# Substitutions in a minibinder against Coxiella burnetii lumazine synthase

The target was 6,7-dimethyl-8-ribityllumazine synthase from Coxiella burnetii.

Target sequence: MTESSFKLAIVVSQFNRAVTEKLLNGVLQRLTELGVQANQIKTVWVPGAVEIPLLAKRLAKSKHYQAVVCLGAVIRGETDHYNYVCQQVSFGCQQVALEYEVPIIFGVLTTTTKEQAFARAGGERGNKGADWADAAVSMIKLMKEIEITDE

Starting minibinder sequence: SRARRARREALEARLGYLIFKNATSTVLEYLRDNGQEEEAAEYRRQRQDLVLARIGRSPRIRRFLRRLFAAS

In silico complex, binder last:
């Protein structure tokens, strides 16, 4: 299948693991529904959201992966530098995507409370991981379309 | 060849737009939900400018990008 011709990496933050594990499960479930096989997916764990851009850069630079999905949760009451962390990680991921032309899906929940994070990680508001899986596959298709047009 | 170049430029603009969207949506949603509209607008402009600087090399790509940004 054409979907089996690409590889996808998932970078998951260990910080707020209860939330990020649920996000990971949402991503994996949706990727299965989209026909992506387990051998097409590499999962890498990092200590916290701040480490995400470093790993995303290494994975993008390798050119082995057609997209990287980054999963994290940053909750306002857990750090004195909440705004800085959110903006730093978001900026880093955008820079990596632009520099290496590898889709980076910024799947880091940024909420005021842990309850709000859980609501979006398999709770009453669904699982944002599914949306991010859809975004990753959509971006992979766009990159293939660009490649064909360049030929 | 003109049609192919136009399609390539449209795809490039779409790529730039989606890179911006994928990097910023959760932060923008958070800022707006907390009533921080001016900070959200500044964050949005800063990140759109980053895309324009990196991908908006041709006037046509830049125009397509600005259209996509305005519609979002």
């Amino acid at each position: 299948m054409t979907e089996s011709s690409f590889k996808l990496a998932i970078v998951v933050s260990q910080f707020n693991r209860a939330v990020t594990e649920k996000l990971l499960n949402g991503v994996l479930q949706r990727l299965t529904e989209l026909g992506v096989q387990a051998n097409q997916i590499k999962t890498v764990w990092v200590p916290g959201a701040v480490e995400i851009p470093l790993l995303a850069k290494r994975l993008a630079k390798s050119k082995h992966y057609q997209a990287v999905v980054c999963l994290g949760a940053v909750i306002r009451g857990e750090t004195d530098h909440y705004n800085y962390v959110c903006q730093q990680v978001s900026f880093g991921c955008q820079q990596v995507a632009l520099e290496y032309e590898v889709p980076i899906i910024f799947g880091v929940l940024t909420t005021t409370t842990k309850e709000q994070a859980f609501a979006r990680a398999g709770g009453e508001r669904g699982n944002k991981g599914a949306d991010w899986a859809d975004a990753a596959v959509s971006m992979i298709k766009l990159m293939k379309e660009i490649e064909i047009t360049d030929e | 060849s003109r049609a192919r170049r136009a399609r390539r430029e449209a795809l490039e603009a779409r790529l730039g737009y989606l890179i911006f969207k994928n990097a910023t949506s959760t932060v923008l949603e958070y800022l707006r939900d907390n009533g921080q509209e001016e900070e959200a607008a500044e964050y949005r402009r800063q990140r759109q400018d980053l895309v324009l600087a990196r991908i908006g090399r041709s006037p046509r790509i830049r125009r397509f990008l600005r259209r996509l940004f305005a519609a979002s």

All structures and binding outcomes here were computed rather than measured.

## Design 1: Asp33→Glu

Relative to the reference (the best design so far, initially the starting sequence), Asp33→Glu was predicted to leave complex formation essentially unaffected. In the binder's first helix, Asp33 only grazed the target's Arg120, and the longer glutamate did no more. Nearby, binder Tyr30 traded packing on the target's Tyr82 for Asn83, and binder Thr26 lost its backbone hydrogen bond to Thr110. The substitution was not kept.

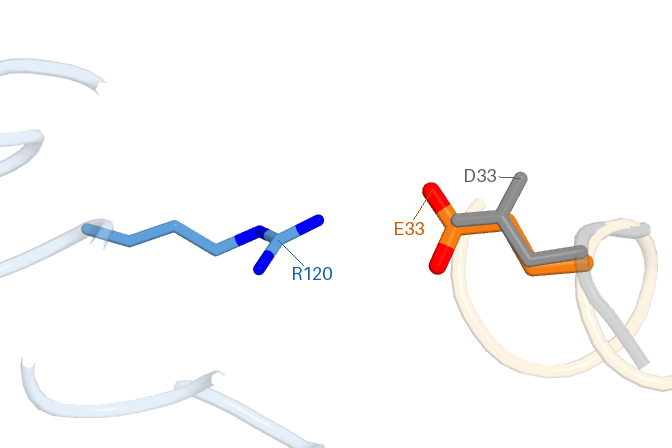
Asp33→Glu beside Arg120, with the old side chain in gray, the new one in orange and target residues in blue. Only one of the repeated predictions is pictured each time, with dashes for its possible hydrogen bonds; the text counts only contacts that most of the models share.

## Design 2: Leu15→Gly

Benchmarked against the reference, the Leu15→Gly variant ranked far lower for predicted binding. Leu15, in the first helix, had rested against the target's Leu142, Met143 and Ile146, whereas the variant could not be placed on the target with confidence. Glycine offers no side chain to cover this hydrophobic patch and also tends to destabilize helices, so either effect may have contributed. Leucine stayed.

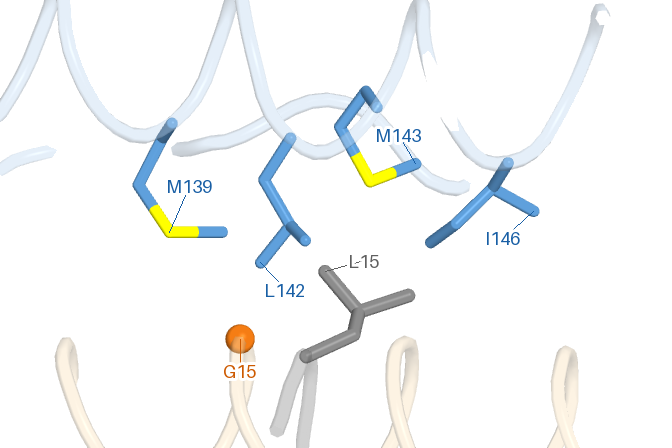
Leu15→Gly with the target's Met139, Leu142, Met143 and Ile146.

## Design 3: Arg7→Asn

The Arg7→Asn variant's affinity was estimated to be far lower than that of the reference. Near the start of the first helix, Arg7 had formed a salt bridge with the target's Glu145. The short, neutral asparagine made no consistent contact, and binder Arg4 also lost its hydrogen bond to the backbone of the target's Glu151. Arginine's reach and charge probably helped anchor this end of the helix, and it was retained.

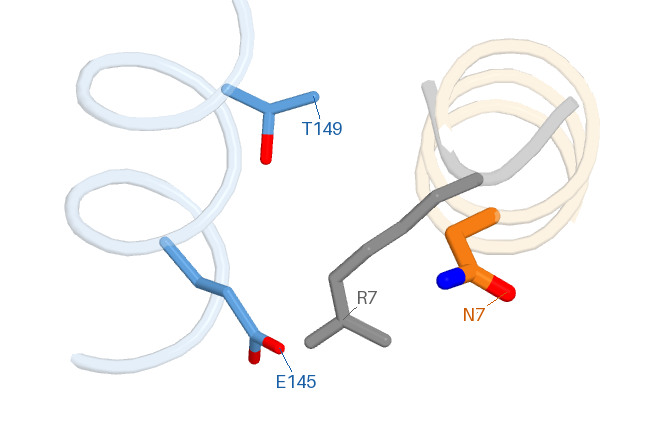
Arg7→Asn near the target's Glu145 and Thr149.

## Design 4: Arg47→Asp

At first pass, Arg47→Asp was predicted to hurt binding severely. From the second helix, Arg47 had packed against the target's Ser90, Phe91 and Gln94 and hydrogen-bonded to Ser90 and the Gln87 backbone, while its own backbone bonded to Gln94. The aspartate variant had no reliable bound arrangement. A short carboxylate plausibly could not replace arginine's long nonpolar stem beside Phe91, and it was discarded.

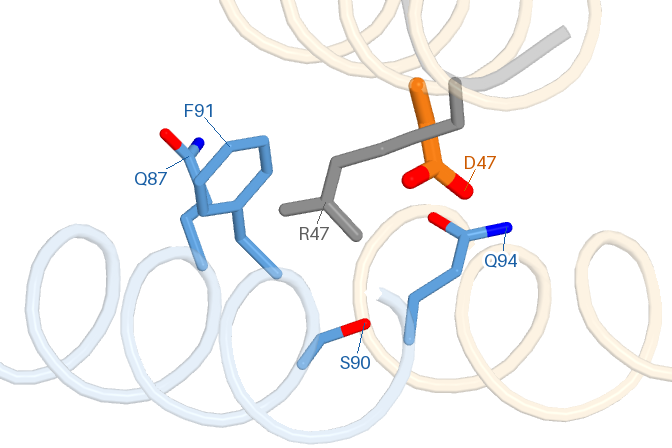
Arg47→Asp among the target's Gln87, Ser90, Phe91 and Gln94.

## Design 5: Tyr30→Glu

Tyr30→Glu was computed to be unfavorable for binding. Late in the first helix, the tyrosine ring had lain against the target's Tyr82, Thr110 and Thr111, but glutamate reached only Thr110. Binder Thr26 also lost its hydrogen bonds to the target's Val108 and Thr110. A flat ring seemed to fill this site better than a flexible acid, and the reference stood.

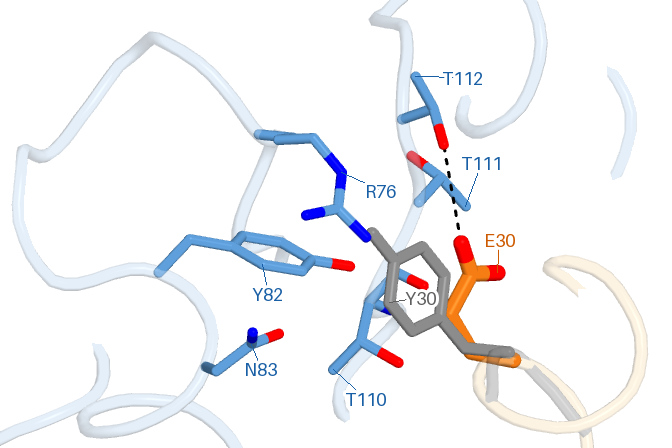
Tyr30→Glu with the target's Tyr82, Thr110, Thr111 and neighboring residues.

## Design 6: Asn22→Lys

Asn22→Lys was likely a major setback, according to the prediction. Midway along the first helix, Asn22 had packed against Ile105 in a target strand and shared a backbone-to-backbone hydrogen bond with Phe106. With lysine, no trustworthy pose emerged. One possible reason was the cost of bringing a positive charge into nonpolar surroundings. Lysine was not carried forward.

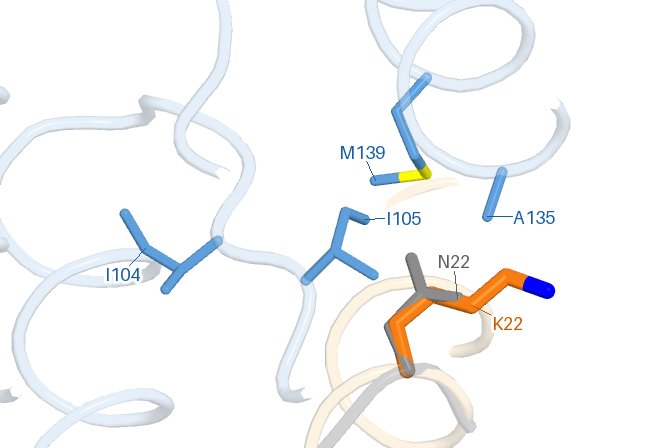
Asn22→Lys facing the target's Ile104, Ile105, Ala135 and Met139.

## Design 7: Leu15→Ile

Relative to the reference, Leu15→Ile was predicted to disfavor complex formation. Isoleucine met the target's Leu142, Met143 and Ile146 just as leucine had, so the contacts did not explain the decline. Isoleucine branches closer to the backbone and suits helices less well, which may have mattered. Leucine again stayed.

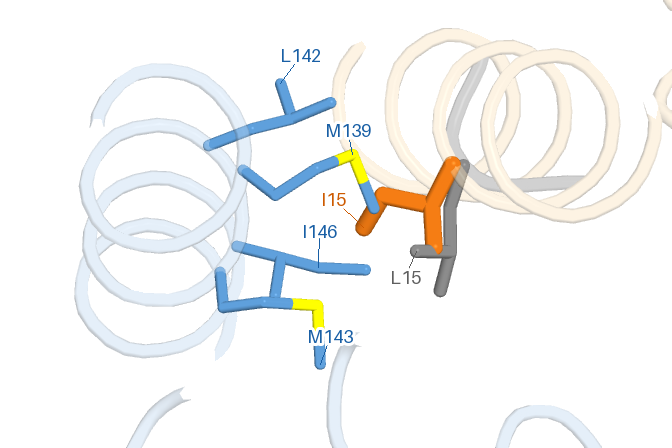
Leu15→Ile against the target's Met139, Leu142, Met143 and Ile146.

## Design 8: Ile19→Pro

The Ile19→Pro variant ranked far below the reference for computed binding. Ile19 had made hydrophobic contact with the target's Ala97 and Leu98, and the proline variant lacked a dependable pose. Proline cannot donate the backbone hydrogen bond that a helix requires, so it probably distorted the middle of the first helix as well as changing the packing. It was dropped.

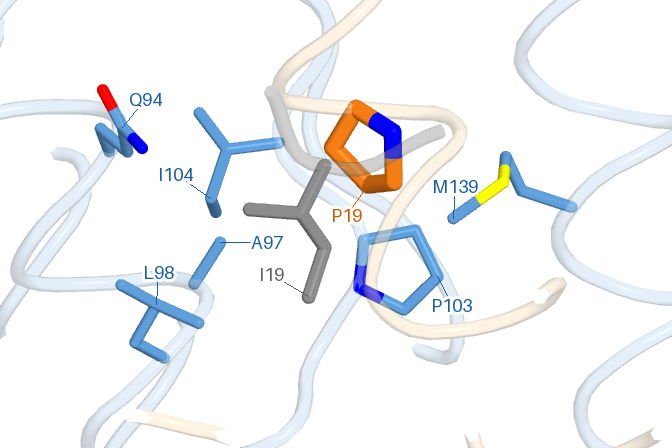
Ile19→Pro, with the variant laid onto the earlier design's pose, near the target's Gln94, Ala97 and Leu98.

## Design 9: Arg8→Gln

Affinity for the Arg8→Gln variant was estimated to fall far short of the reference. Early in the first helix, Arg8 had lain along the target's Ile146, Thr149 and Asp150 and formed a salt bridge with Asp150. Glutamine managed only a hydrogen bond to that aspartate. Binder Arg7 also lost its salt bridge with Glu145, and binder Asn34 its hydrogen bond to Thr112. A neutral polar group was apparently no substitute for arginine's charge and length, so Arg8 remained.

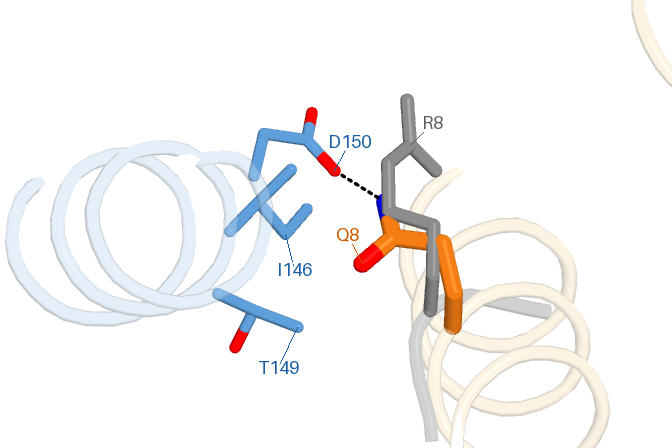
Arg8→Gln beside the target's Ile146, Thr149 and Asp150.

## Design 10: Asn22→Tyr

On a first look, Asn22→Tyr was predicted to help binding. Tyrosine preserved the packing on the target's Ile105 and the backbone hydrogen bond with Phe106, and it extended to Ala135 and Met139. A large, uncharged ring probably covered nonpolar surface that asparagine had left open, without the charge that lysine had brought. This design became the reference.

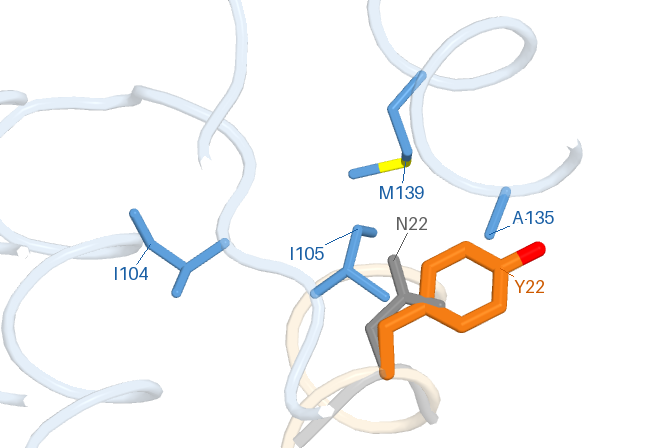
Asn22→Tyr facing the target's Ile104, Ile105, Ala135 and Met139.

## Design 11: Arg47→Met

Arg47→Met was computed to be favorable for binding. Methionine kept the packing on the target's Phe91 and Gln94 and the backbone hydrogen bond to Gln94, while giving up arginine's side-chain hydrogen bonds and its contact with Ser90. Elsewhere, binder Ala23 lost its backbone bond to Ser90, and binder Arg7 shifted its packing from Glu145 to Thr149.

Read alongside the aspartate result, this suggested that the site valued a long nonpolar chain more than a charged tip. Burying polar groups means stripping away their water, a cost that hydrogen bonds do not always repay. The new reference carried both Tyr22 and Met47.

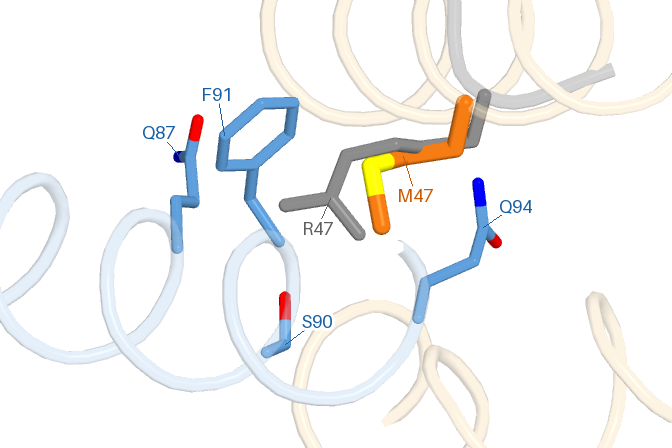
Arg47→Met among the target's Gln87, Ser90, Phe91 and Gln94.

## Design 12: Tyr43→Phe

In the prediction, Tyr43→Phe was likely a wash. Removing the hydroxyl from this second-helix residue eliminated its hydrogen bond to the target's Ser90, but the ring still lay against Gln87. Binder Ala23 regained its backbone bond to Ser90, perhaps compensating, while binder Arg7 lost contact with Thr149. The hydroxyl appeared dispensable, though the reference kept it.

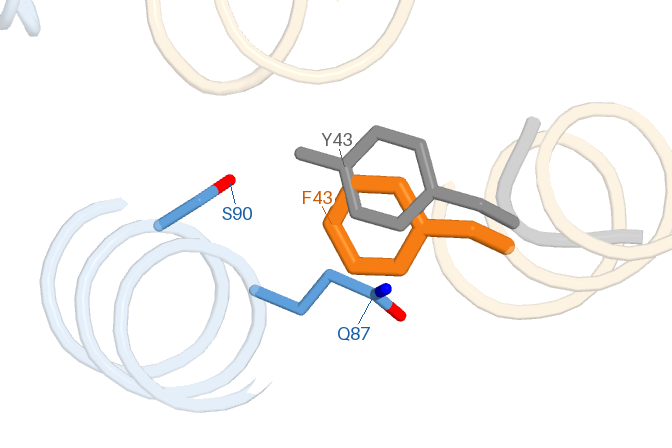
Tyr43→Phe beside the target's Gln87 and Ser90.

## Design 13: Leu11→Phe

Compared with the reference, Leu11→Phe was expected to disfavor complex formation. In the first helix, leucine had fitted against the target's Glu145 and Ile146, whereas phenylalanine met Leu142 and Ile146. Binder Arg7 lost its salt bridge with Glu145, and binder Arg4 let go of Thr149 and Glu151, although binder Met47 gained contact with Ser90. The bulkier ring may have nudged the start of the helix away from its partners. Leucine was retained.

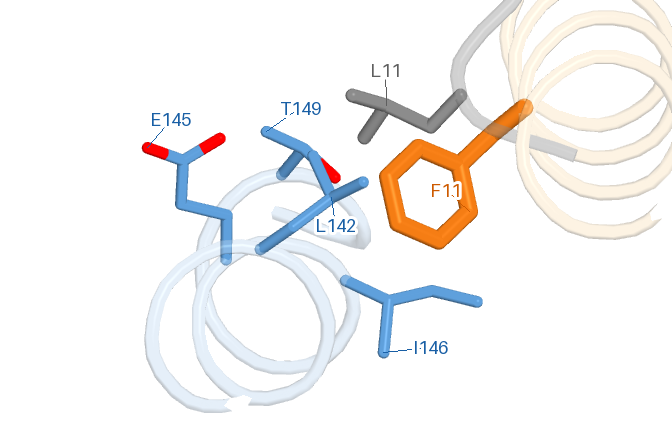
Leu11→Phe with the target's Leu142, Glu145, Ile146 and Thr149.

## Design 14: Gln46→Leu

Benchmarked against the reference, the Gln46→Leu variant ranked about equally for predicted binding. Neither side chain at this second-helix position made lasting contact with the target, so the added hydrophobicity presumably had nothing to engage. The reference was unchanged.

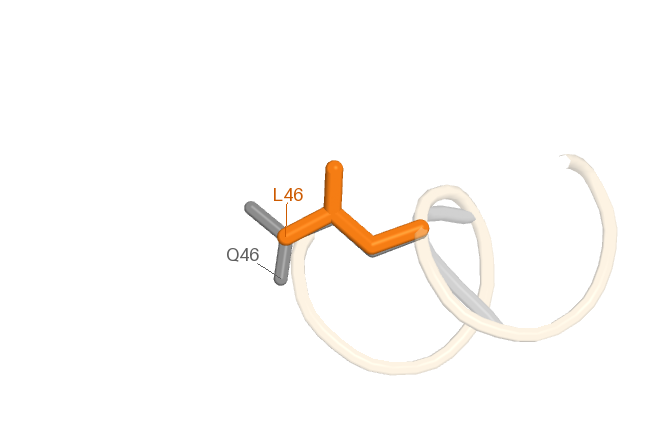
Gln46→Leu, with no target residue close enough to be drawn.

## Design 15: Tyr30→His

The Tyr30→His variant's affinity was estimated to be close to that of the reference. Histidine preserved the packing on the target's Tyr82, Thr110 and Thr111. It exchanged tyrosine's hydrogen bond to Arg76 for bonds to Tyr82, Asn83 and the Thr110 backbone, while binder Thr26 lost its backbone bond to Thr110. Together with the glutamate result, this implied that ring packing mattered more than the particular hydrogen bonds. Tyrosine stayed.

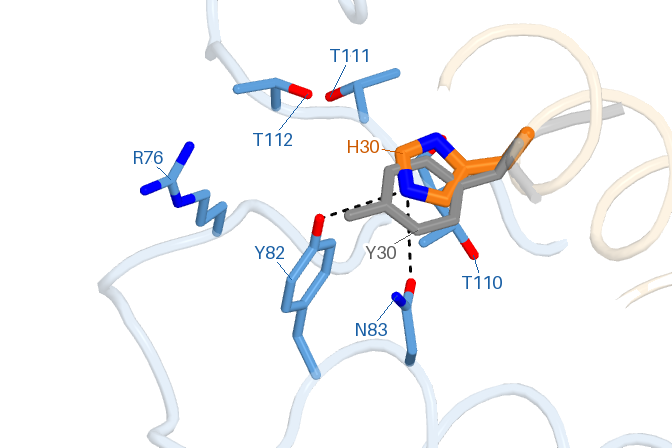
Tyr30→His with the target's Arg76, Tyr82, Asn83, Thr110 and Thr111.

## Design 16: Gln36→Glu

At first pass, Gln36→Glu looked neutral for predicted binding. From the loop between the binder's helices, Gln36 had hydrogen-bonded to the target's Asn83, which glutamate merely brushed. Binder Arg4 and Arg7 also lost their packing on Thr149. These contacts seemed to carry little weight, and the substitution was not adopted.

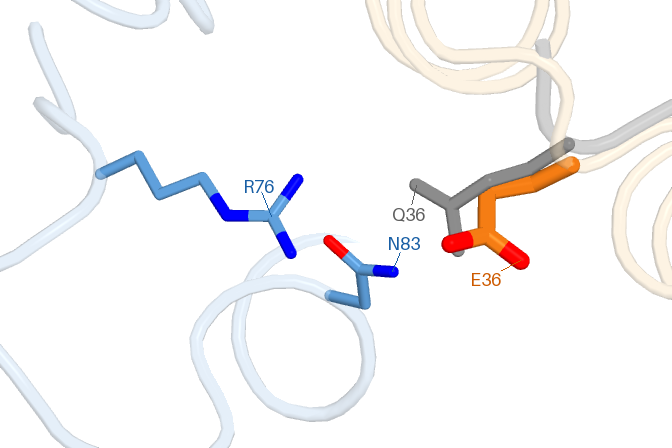
Gln36→Glu near the target's Arg76 and Asn83.

## Design 17: Asn34→Asp

Asn34→Asp was computed to be roughly neutral for binding. At the end of the first helix, a hydrogen bond to the target's Thr112 gave way to a salt bridge with its Arg76. Both partners lay in target loops, where competition from water may have made the exchange about even. Asparagine remained.

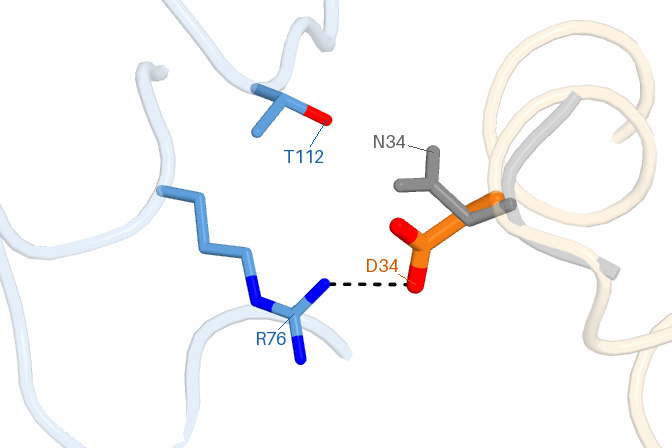
Asn34→Asp with the target's Arg76 and Thr112.

## Design 18: Tyr22→Arg

Tyr22→Arg was likely a setback for predicted binding. Arginine still reached the target's Ile105, Ala135 and Met139 and kept the backbone bond with Phe106. However, binder Thr26 lost its packing on Val108 and its backbone bond to Thr110, and binder Arg4 lost Thr149, while binder Tyr30 picked up Asn83. As with lysine, a positive charge seemed ill suited to this nonpolar site, even though arginine touched the same residues as the ring. Tyrosine was kept.

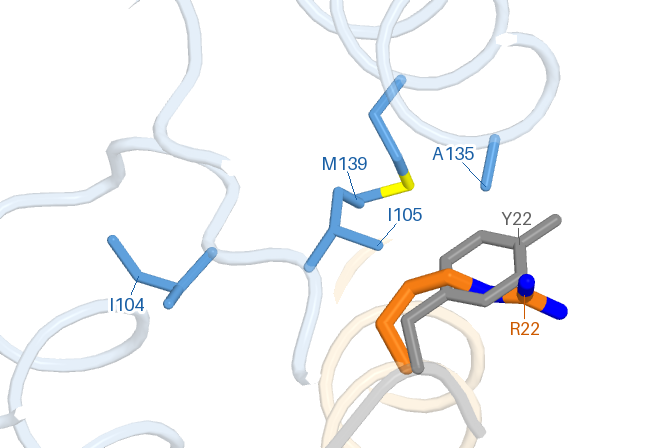
Tyr22→Arg facing the target's Ile104, Ile105, Ala135 and Met139.

## The final design

Design 11, combining Asn22→Tyr and Arg47→Met, was the best overall. Its predicted binding was far better than that of the starting design, and its interface was modelled with confidence.

Final sequence: SRARRARREALEARLGYLIFKYATSTVLEYLRDNGQEEEAAEYRRQMQDLVLARIGRSPRIRRFLRRLFAAS

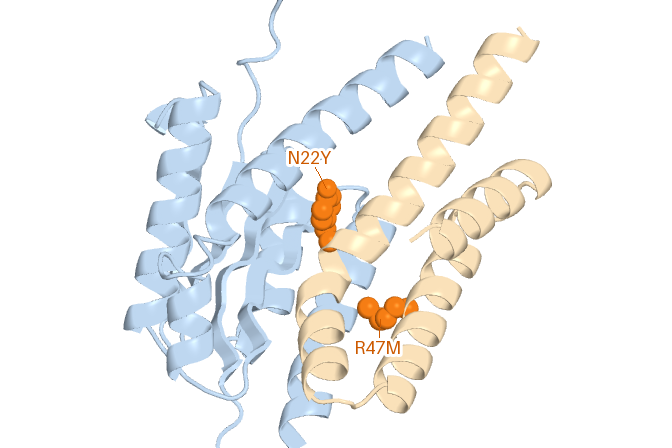
The final complex, with the target in pale blue, the binder in pale orange and the side chains that differ from the start as orange spheres.

## What the predictions favored

The predictions favored a long, unbroken first helix with well-fitted nonpolar side chains. They preferred leucine at binder positions 11 and 15, against the target helix bearing Leu142, Met143 and Ile146, and retained isoleucine at 19, against Ala97 and Leu98. Position 22 did best with an uncharged aromatic ring over the target's Ile105, Ala135 and Met139. Position 30 called for a ring, either tyrosine or histidine, against Tyr82, Thr110 and Thr111. In the second helix, position 47 favored methionine's long, neutral chain beside the target's Phe91 and Gln94.

Charge was favored at the start of the first helix, where binder Arg7 and Arg8 paired with the target's Glu145 and Asp150. The substitutions tried at binder positions 33, 34, 36, 43 and 46 made little computed difference, even when they added or removed a polar bond.

The changes the predictions discouraged were short or neutral replacements for those arginines, positive charge at 22, acids at 30 or 47, a bulky ring at 11, glycine or isoleucine at 15, and proline at 19.